The binder covered a patch of the bacterial small ribosomal subunit protein uS8 made mostly of loops, bordered by parts of helices and a strand. Glutamates lined one side of this surface, while the other presented a leucine and several basic side chains. All structures and binding effects described here were predicted by computation, and none was measured in a laboratory.

Target sequence: MSMDLIADMIAMINNAQEKYLEKIDTPSSKIKEEICKILKEEGYVASYKKIENYKQGLLRIYFEYGQNRERTITEIKRISKPGLRIYRTWDDLPKVYNRLGICIVSTSKGLMTDKDAKKKHLGGEIICKVW

Starting sequence of the 94-residue minibinder: QPLTIEQLLERAKNLIKEYEKSGDPEAVKEARESLIVFMRNFRALFQAEDPKLSGKEKRAFEKYMNRMLDEFDKVHEKVSELEEEVKKLEEAQQ

Predicted starting complex, target first:
Amino acid sequence: MSMDLIADMIAMINNAQEKYLEKIDTPSSKIKEEICKILKEEGYVASYKKIENYKQGLLRIYFEYGQNRERTITEIKRISKPGLRIYRTWDDLPKVYNRLGICIVSTSKGLMTDKDAKKKHLGGEIICKVW
Amino acid sequence: QPLTIEQLLERAKNLIKEYEKSGDPEAVKEARESLIVFMRNFRALFQAEDPKLSGKEKRAFEKYMNRMLDEFDKVHEKVSELEEEVKKLEEAQQ
Repeated sequence: MSMDLIADMIAMINNAQEKYLEKIDTPSSKIKEEICKILKEEGYVASYKKIENYKQGLLRIYFEYGQNRERTITEIKRISKPGLRIYRTWDDLPKVYNRLGICIVSTSKGLMTDKDAKKKHLGGEIICKVW
Repeated sequence: QPLTIEQLLERAKNLIKEYEKSGDPEAVKEARESLIVFMRNFRALFQAEDPKLSGKEKRAFEKYMNRMLDEFDKVHEKVSELEEEVKKLEEAQQ
């Protein structure tokens, strides 16, 4: 039984990369939009947009692949879960793939990358790792 | 012919200088885009080279990789500052 909507989106993204899908739609939420913003700024997704409907709306995420069908995302792994939250201080944030990946941290100042959180001396909940 | 890892970073630095001379916010946008491509290509380089290296070669590659990432971090921070500056200037004109 899945009660983790972030994990659901992450699973959809991993599946899309495996199947080389150009886009996916997931029910929209503020935290999902913030995650997509970071993924776009870090070069993992091509773009995203909210599509209004009669409910909460849809978040459409567009992917781009290299000339040799290279994936831009190797994996997104859900770290902190509703049943087991994982927190780290700013100086104990994990390095992902020797600084080549990121982790997304939920801090008192919002969602940000491990790099930004460390610069601001902010710790928080480790949402996911991306590489 | 596509730009090398080093050329992408240099392009972003040059676009920062262009913005400082012209005030054209398009230069900041292009600098951000060059950094995004830099990271995509750098990850691809790591995936291609890391499995083939051992010993001294691996340590040399790691040193190169860390130097390039240190330079990237500085440019990335500067672009982020300029993006915030552009946003504030555009809001003041509203």

The binder met the target with its second and third helices. Helix 2 reached toward target Glu42, Tyr44 and Glu64, helix 3 faced target Arg99, Lys115 and Lys119, and both lay against target Leu100. Each mutant was compared with the template, the best design available at that point.

## Mutant 1: R40N

The substitution R40N was predicted to weaken binding. In the starting design, Arg40 on binder helix 2 formed a salt bridge with target Glu64 and a hydrogen bond to the backbone of target Gly43. The mutant could not be placed reliably on the target, but the short, neutral asparagine probably could not replace a long, charged side chain. The starting design remained the template.

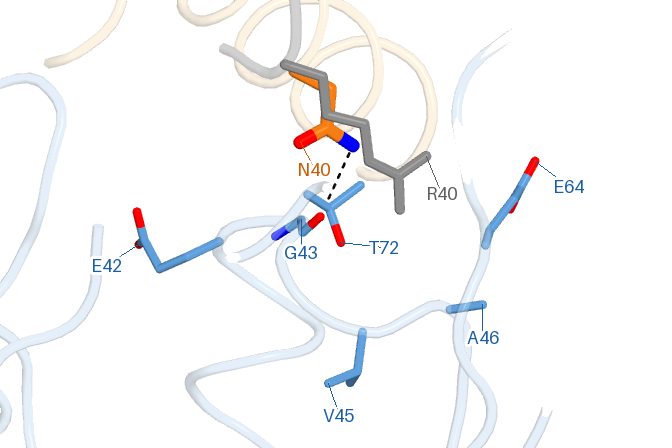
R40N, with the old side chain in gray, the new one in orange and target residues, including Gly43 and Glu64, in blue. Dashes in these pictures mark polar contacts in a single prediction; the text follows the consensus of the predictions, so the two can differ.

## Mutant 2: R40E

With R40E, predicted affinity fell sharply. No dependable model of the complex emerged, so the new contacts were unknown. Glutamate would put a negative charge where Arg40 had paired with target Glu64, and turning an attraction into a repulsion plausibly cost more than removing it.

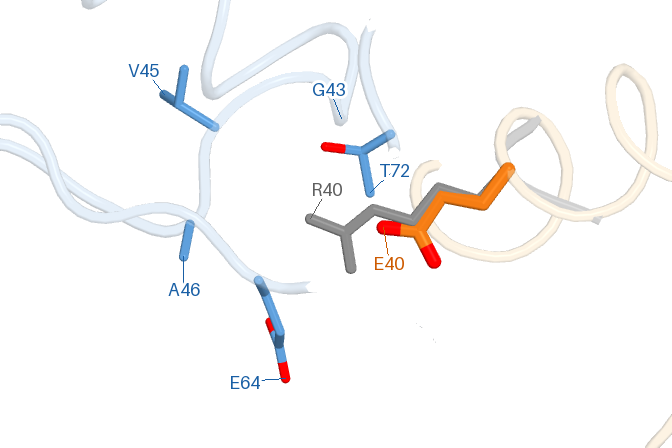
R40E laid onto the template's pose, near target Gly43, Glu64 and Thr72.

## Mutant 3: R40K

R40K left predicted affinity about the same. Lysine preserved the salt bridge to target Glu64 and rested against target Gly43, although the backbone hydrogen bond was gone. This suggested that a positive charge on a long side chain mattered more than that particular hydrogen bond. The template kept Arg40.

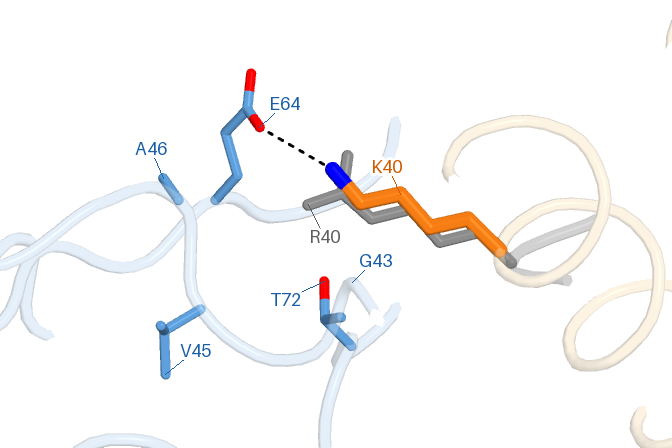
R40K beside target Gly43, Glu64 and Thr72.

## Mutant 4: I36D

The I36D mutant was predicted to bind far worse and was set aside. Ile36, on binder helix 2, had only grazed target Lys40, Glu41 and Gly43, and with aspartate the binding arrangement became uncertain. A carboxylate here may have been repelled by Glu41 or partly stripped of water, so even a lightly engaged position could be sensitive to charge.

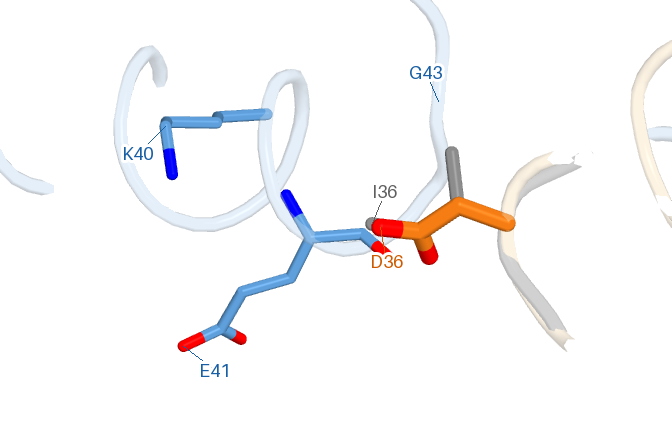
I36D superimposed on the template's pose, with target Lys40, Glu41 and Gly43.

## Mutant 5: N66I

N66I made little difference to predicted binding and was not adopted. Asn66 on binder helix 3 had hydrogen-bonded to target Arg99, whereas isoleucine lay against target Leu100. Nearby, binder Met65 lost contact with Leu100 and binder Leu69 with Arg99. On helix 2, Met39 met target Glu42, and Arg43 gained a salt bridge to that glutamate and contact with target Gly43. The gains and losses may have offset one another.

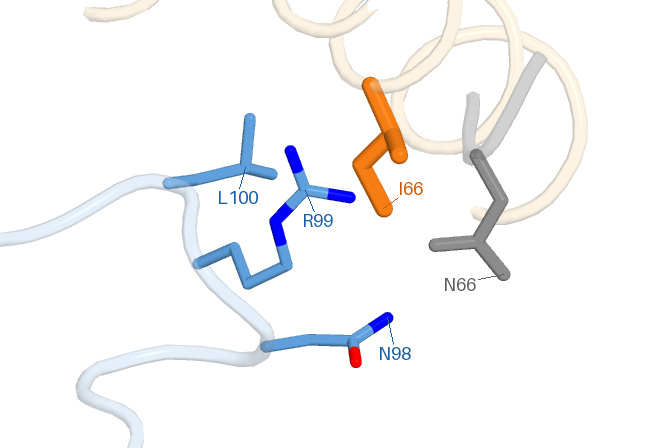
N66I next to target Asn98, Arg99 and Leu100.

## Mutant 6: R43W

R43W was predicted to weaken binding greatly. Binder Arg43 had donated hydrogen bonds to the backbones of target Glu42 and Leu100, while both leaning on and hydrogen-bonding to target Tyr44. The mutant had no well-defined position on the target. A rigid indole with a single donor probably could not reproduce the network made by arginine's guanidinium group, and Arg43 stayed.

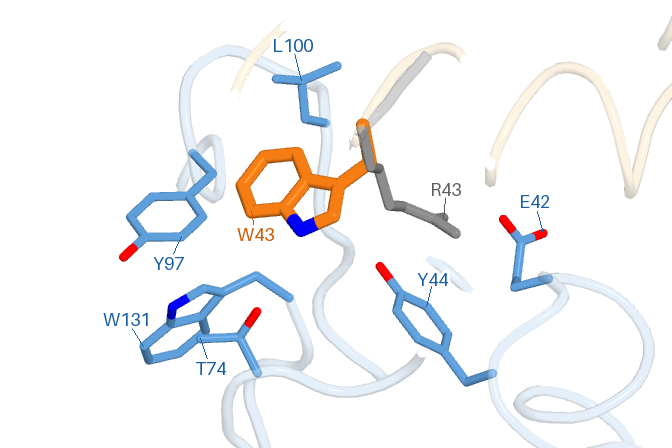
R43W laid onto the template's pose, among target Glu42, Tyr44, Leu100 and Trp131.

## Mutant 7: A48R

With A48R, predicted affinity rose. Ala48 on binder helix 2 had made no lasting contact with the target, but arginine reached target Glu70, lying along it and forming a salt bridge. Length and complementary charge together appeared to extend the interface to this acidic loop residue. The mutant became the template.

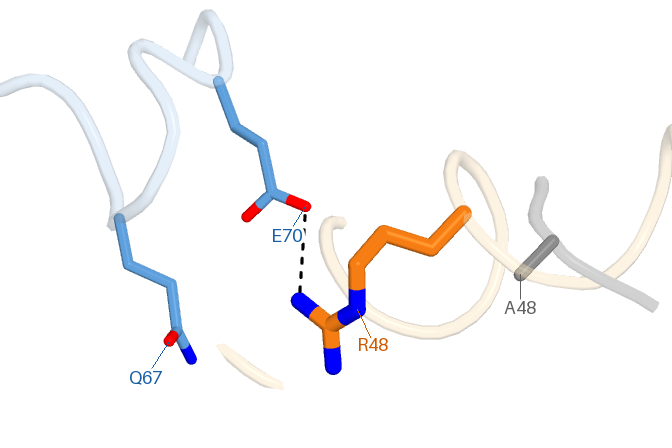
A48R with target Gln67 and Glu70.

## Mutant 8: N66Q

The N66Q mutant was predicted to bind about as well as the new template. Glutamine carried the same amide as asparagine on a longer chain and maintained the hydrogen bond to target Arg99. Elsewhere, binder Gln47 lost its hydrogen bond to target Thr74, at no evident cost. Asn66 was retained.

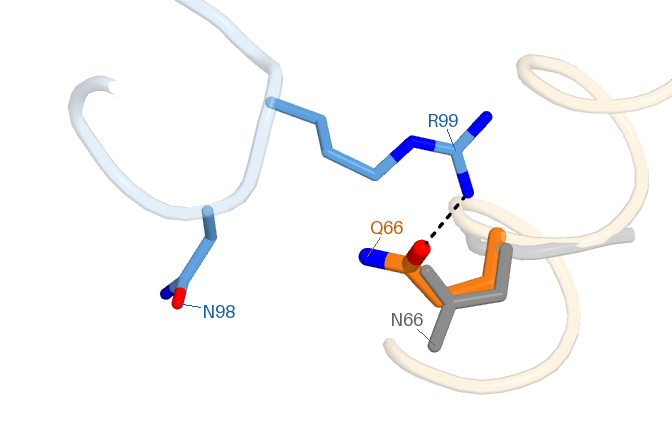
N66Q beside target Asn98 and Arg99.

## Mutant 9: R40Y

R40Y caused predicted affinity to fall. In this template, binder Arg40 paired with target Glu64 and rested on target Thr72, while the tyrosine mutant gave no trustworthy bound structure. Tyrosine offered bulk and a hydroxyl group but no positive charge. Among the replacements only lysine had matched arginine, which again pointed to charge as the requirement, and Arg40 remained.

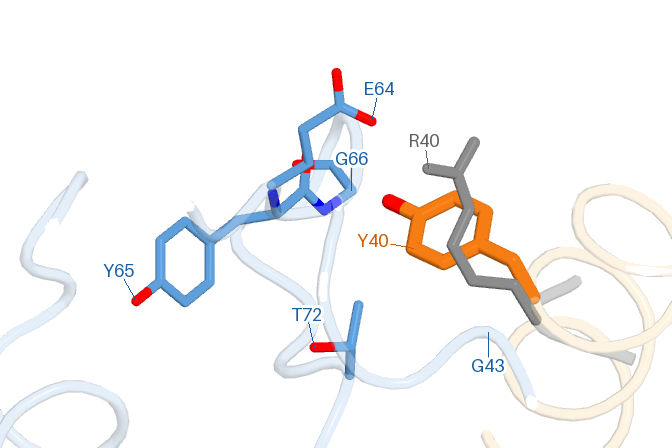
R40Y near target Gly43, Glu64, Tyr65 and Thr72.

## Mutant 10: Q47D

Q47D was predicted to weaken binding and was not kept. Both glutamine and aspartate at this helix 2 position hydrogen-bonded to target Thr74, so the contacts did not explain the loss. One possibility was that a negative charge was unwelcome in the neighborhood of target Glu70.

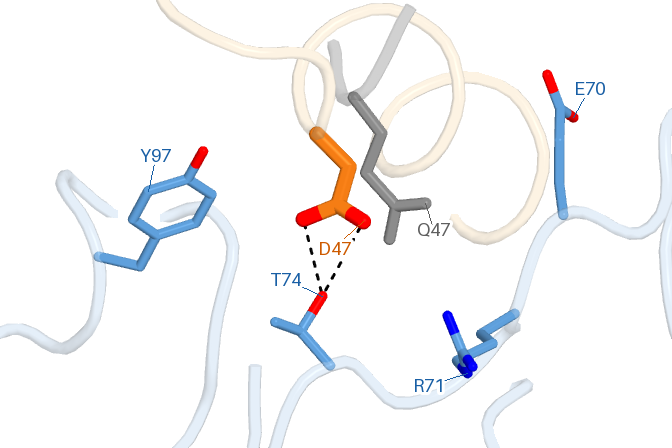
Q47D with target Glu70, Arg71, Thr74 and Tyr97.

## Mutant 11: R43Y

The R43Y mutant was predicted to bind much worse. In the template, binder Arg43 made a salt bridge to target Glu42 in addition to its backbone hydrogen bonds and its contacts with target Tyr44. With tyrosine, the complex could not be modelled with confidence. As with tryptophan, an aromatic ring seemed unable to supply the charge, flexibility and donors that this site used, so the template was unchanged.

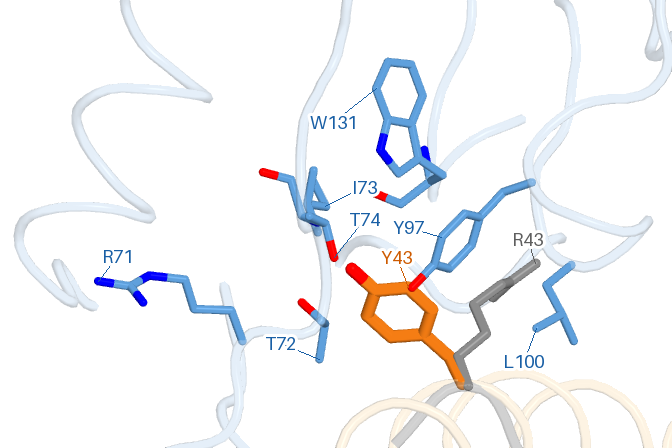
R43Y superimposed on the template's pose, near target Thr74, Tyr97, Leu100 and Trp131.

## Mutant 12: I36A

I36A was predicted to strengthen binding greatly. Binder Ile36 lay against target Glu41 in this template, and alanine did the same, so the differences appeared elsewhere. Binder Arg32 now touched Glu41, and binder Arg40 met target Gly43. Less favorably, binder Glu83 came near the like charge of Glu41, and binder Gln47 lost its hydrogen bond to target Thr74.

Removing a branched side chain may have let helix 2 settle more closely against the target. Taken with the aspartate result, this suggested that position 36 was best both small and uncharged. The template now carried I36A/A48R.

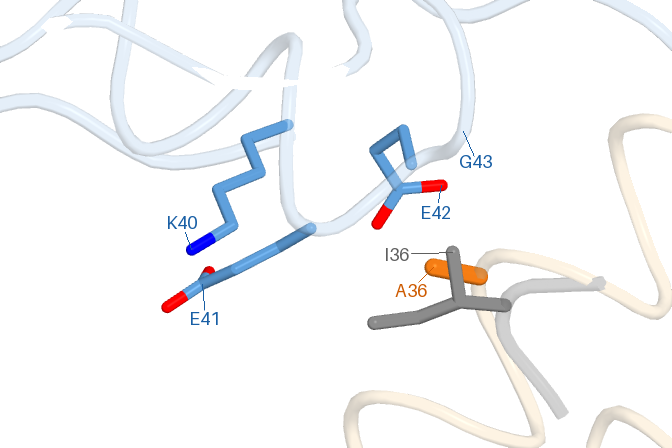
I36A facing target Lys40, Glu41, Glu42 and Gly43.

## Mutant 13: R32H

With R32H, predicted affinity fell steeply. Histidine at this helix 2 position touched target Glu41, as arginine had. On helix 3, binder Glu77 exchanged its salt bridge to target Lys119 for a backbone hydrogen bond, and binder Glu81 came against the same lysine. These shifts did not readily explain so large a loss, although the mostly neutral histidine may have missed arginine's attraction to the acidic surface. Arg32 was kept.

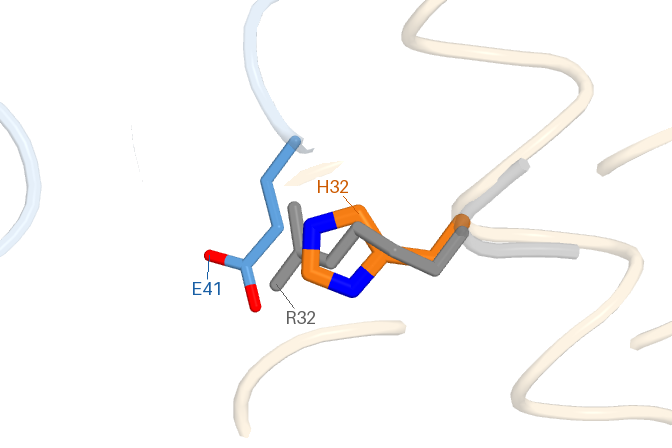
R32H beside target Glu41.

## Mutant 14: F46V

F46V left predicted binding essentially unchanged. Phe46 on binder helix 2 had contacted target Tyr97 and Leu100, whereas the smaller valine reached only the leucine. The hydrogen bond from binder Asn66 to target Arg99 also disappeared. Nonpolar contact with Leu100 seemed sufficient here even without a ring, but the template retained Phe46.

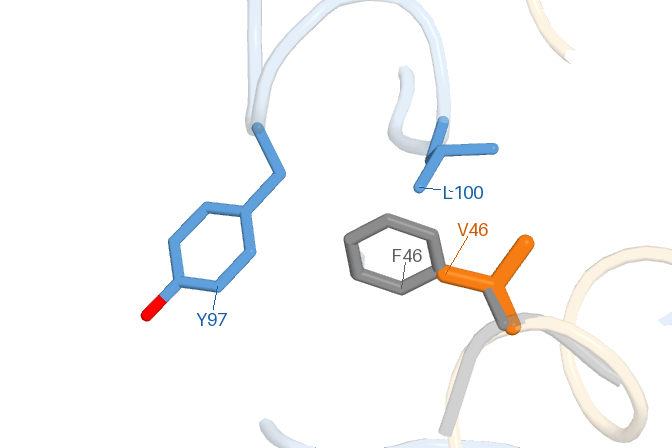
F46V with target Tyr97 and Leu100.

## Mutant 15: F42L

The F42L mutant was predicted to bind better. Leucine on binder helix 2 sat against target Leu100 just as phenylalanine had, and binder Arg43 now touched that residue too, while binder Asn66 lost its hydrogen bond to target Arg99. The smaller hydrophobic side chain may have allowed a snugger fit around Leu100. The substitution was carried forward, giving I36A/F42L/A48R.

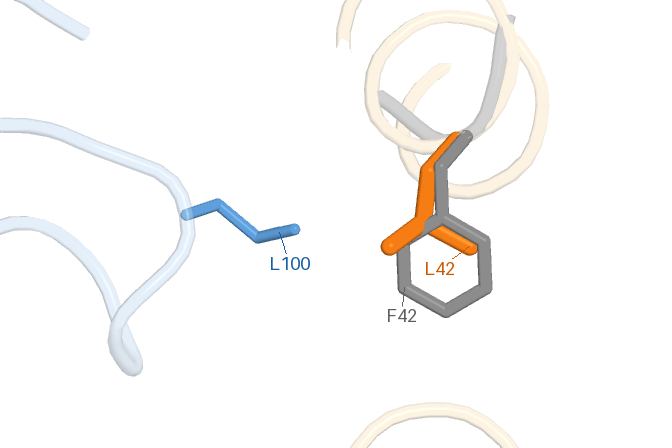
F42L next to target Leu100.

## Mutant 16: A44L

A44L brought a rise in predicted affinity. Ala44 on binder helix 2 had scarcely reached target Glu70, but leucine lay against both that residue and target Gly66. Binder Arg43 gained a salt bridge to target Glu42, and binder His76 a hydrogen bond to target Asp116, although binder Met39 parted from target Leu100. Leucine probably filled space beside the loop, where glycine and the methylene groups of glutamate could accept a nonpolar neighbor. A44L joined the template.

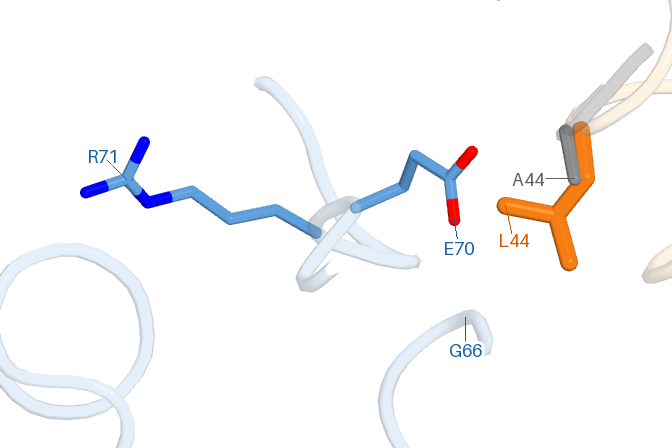
A44L with target Gly66, Glu70 and Arg71.

## Mutant 17: N66D

With N66D, predicted affinity held roughly steady. Binder Asn66 now only brushed target Arg99, and aspartate formed a salt bridge to it. Binder Asp70 and Asp73 already paired with that arginine, which may have left little for another acid to add. The template kept asparagine.

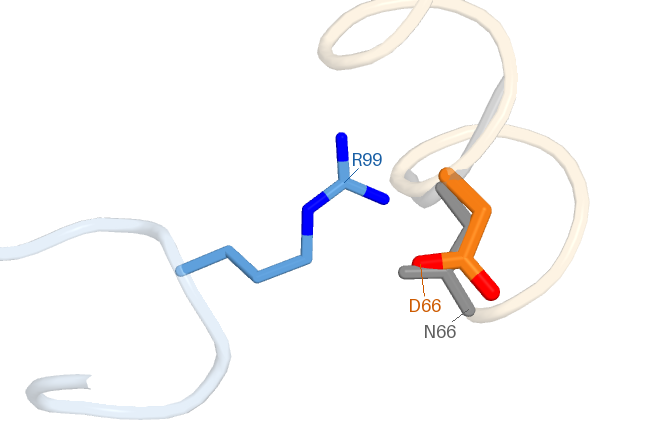
N66D beside target Arg99.

## Mutant 18: R48M

R48M was predicted to weaken binding. Binder Arg48 had both close contact and a salt bridge with target Glu70, while methionine made only glancing contact. Since the short alanine and the long methionine both fell behind arginine, its advantage probably depended on charge rather than length alone. Arg48 stayed in place.

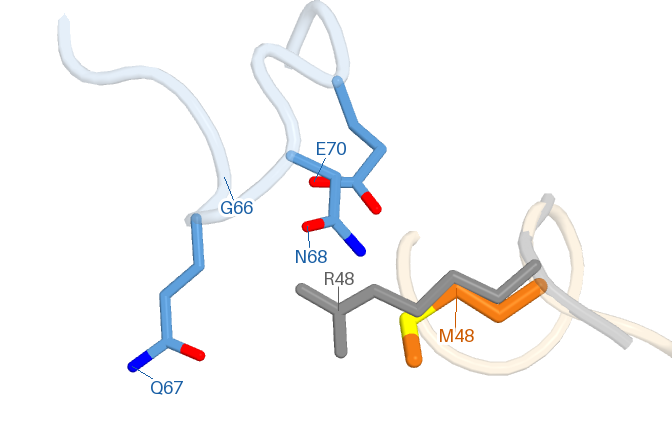
R48M near target Gly66, Gln67, Asn68 and Glu70.

## Mutant 19: Q47R

The Q47R mutant was predicted to bind much as the template did and was not adopted. Binder Gln47 now hydrogen-bonded to the backbone of target Arg71. Arginine preserved that bond and added one to target Thr74, but the cost of ordering and dehydrating a long, charged side chain may have cancelled the benefit.

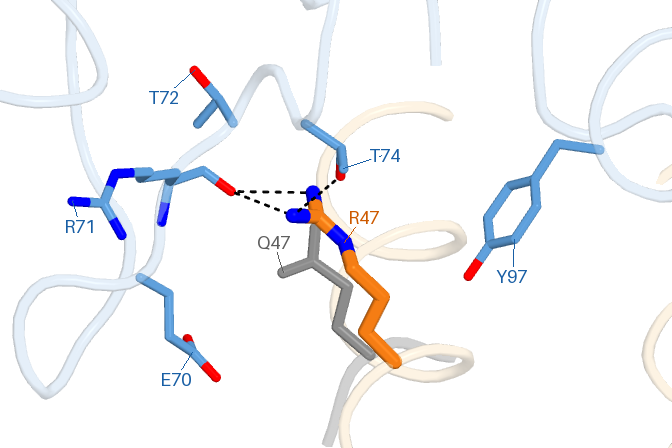
Q47R among target Glu70, Arg71, Thr72, Thr74 and Tyr97.

## The final design

The best design overall was mutant 16, which carried I36A/F42L/A44L/A48R, all on helix 2. It was predicted to bind far better than the starting design, and its interface was modelled with confidence.

Final sequence: QPLTIEQLLERAKNLIKEYEKSGDPEAVKEARESLAVFMRNLRLLFQREDPKLSGKEKRAFEKYMNRMLDEFDKVHEKVSELEEEVKKLEEAQQ

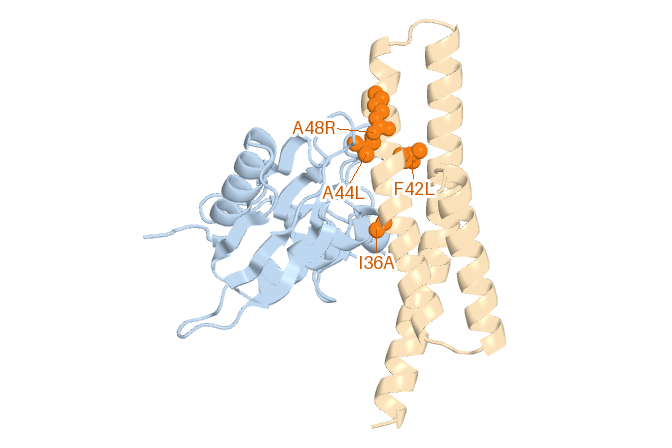
The whole final complex, with the target in pale blue, the binder in pale orange and the side chains that differ from the start as orange spheres.

## What the predictions favored

Against this surface, the predictions favored a helix that presented positive charges to the target's glutamates. Binder Arg43 tied together target Glu42, Tyr44 and the backbone of Leu100. Binder position 40 called for arginine or lysine opposite target Glu64, and arginine was preferred at positions 32 and 48, beside target Glu41 and Glu70 respectively.

Between these charges, fit appeared to matter. The favored binder residues were a small alanine at 36, leucine at 42 against target Leu100, and leucine at 44 against target Gly66 and Glu70. Position 46 accepted phenylalanine or valine, position 47 glutamine or arginine, and position 66 every residue tried. On helix 3, Met65 and Leu69 covered target Leu100, while Asp70 and Asp73 paired with target Arg99, though none of these was tested by substitution.

The predictions argued against acidic residues at binder positions 36, 40 and 47, aromatic rings at 43, and loss of the positive charge at 32, 40 or 48. They favored preserving the arginines of helix 2 and sizing the nonpolar side chains between them to the space the target offered.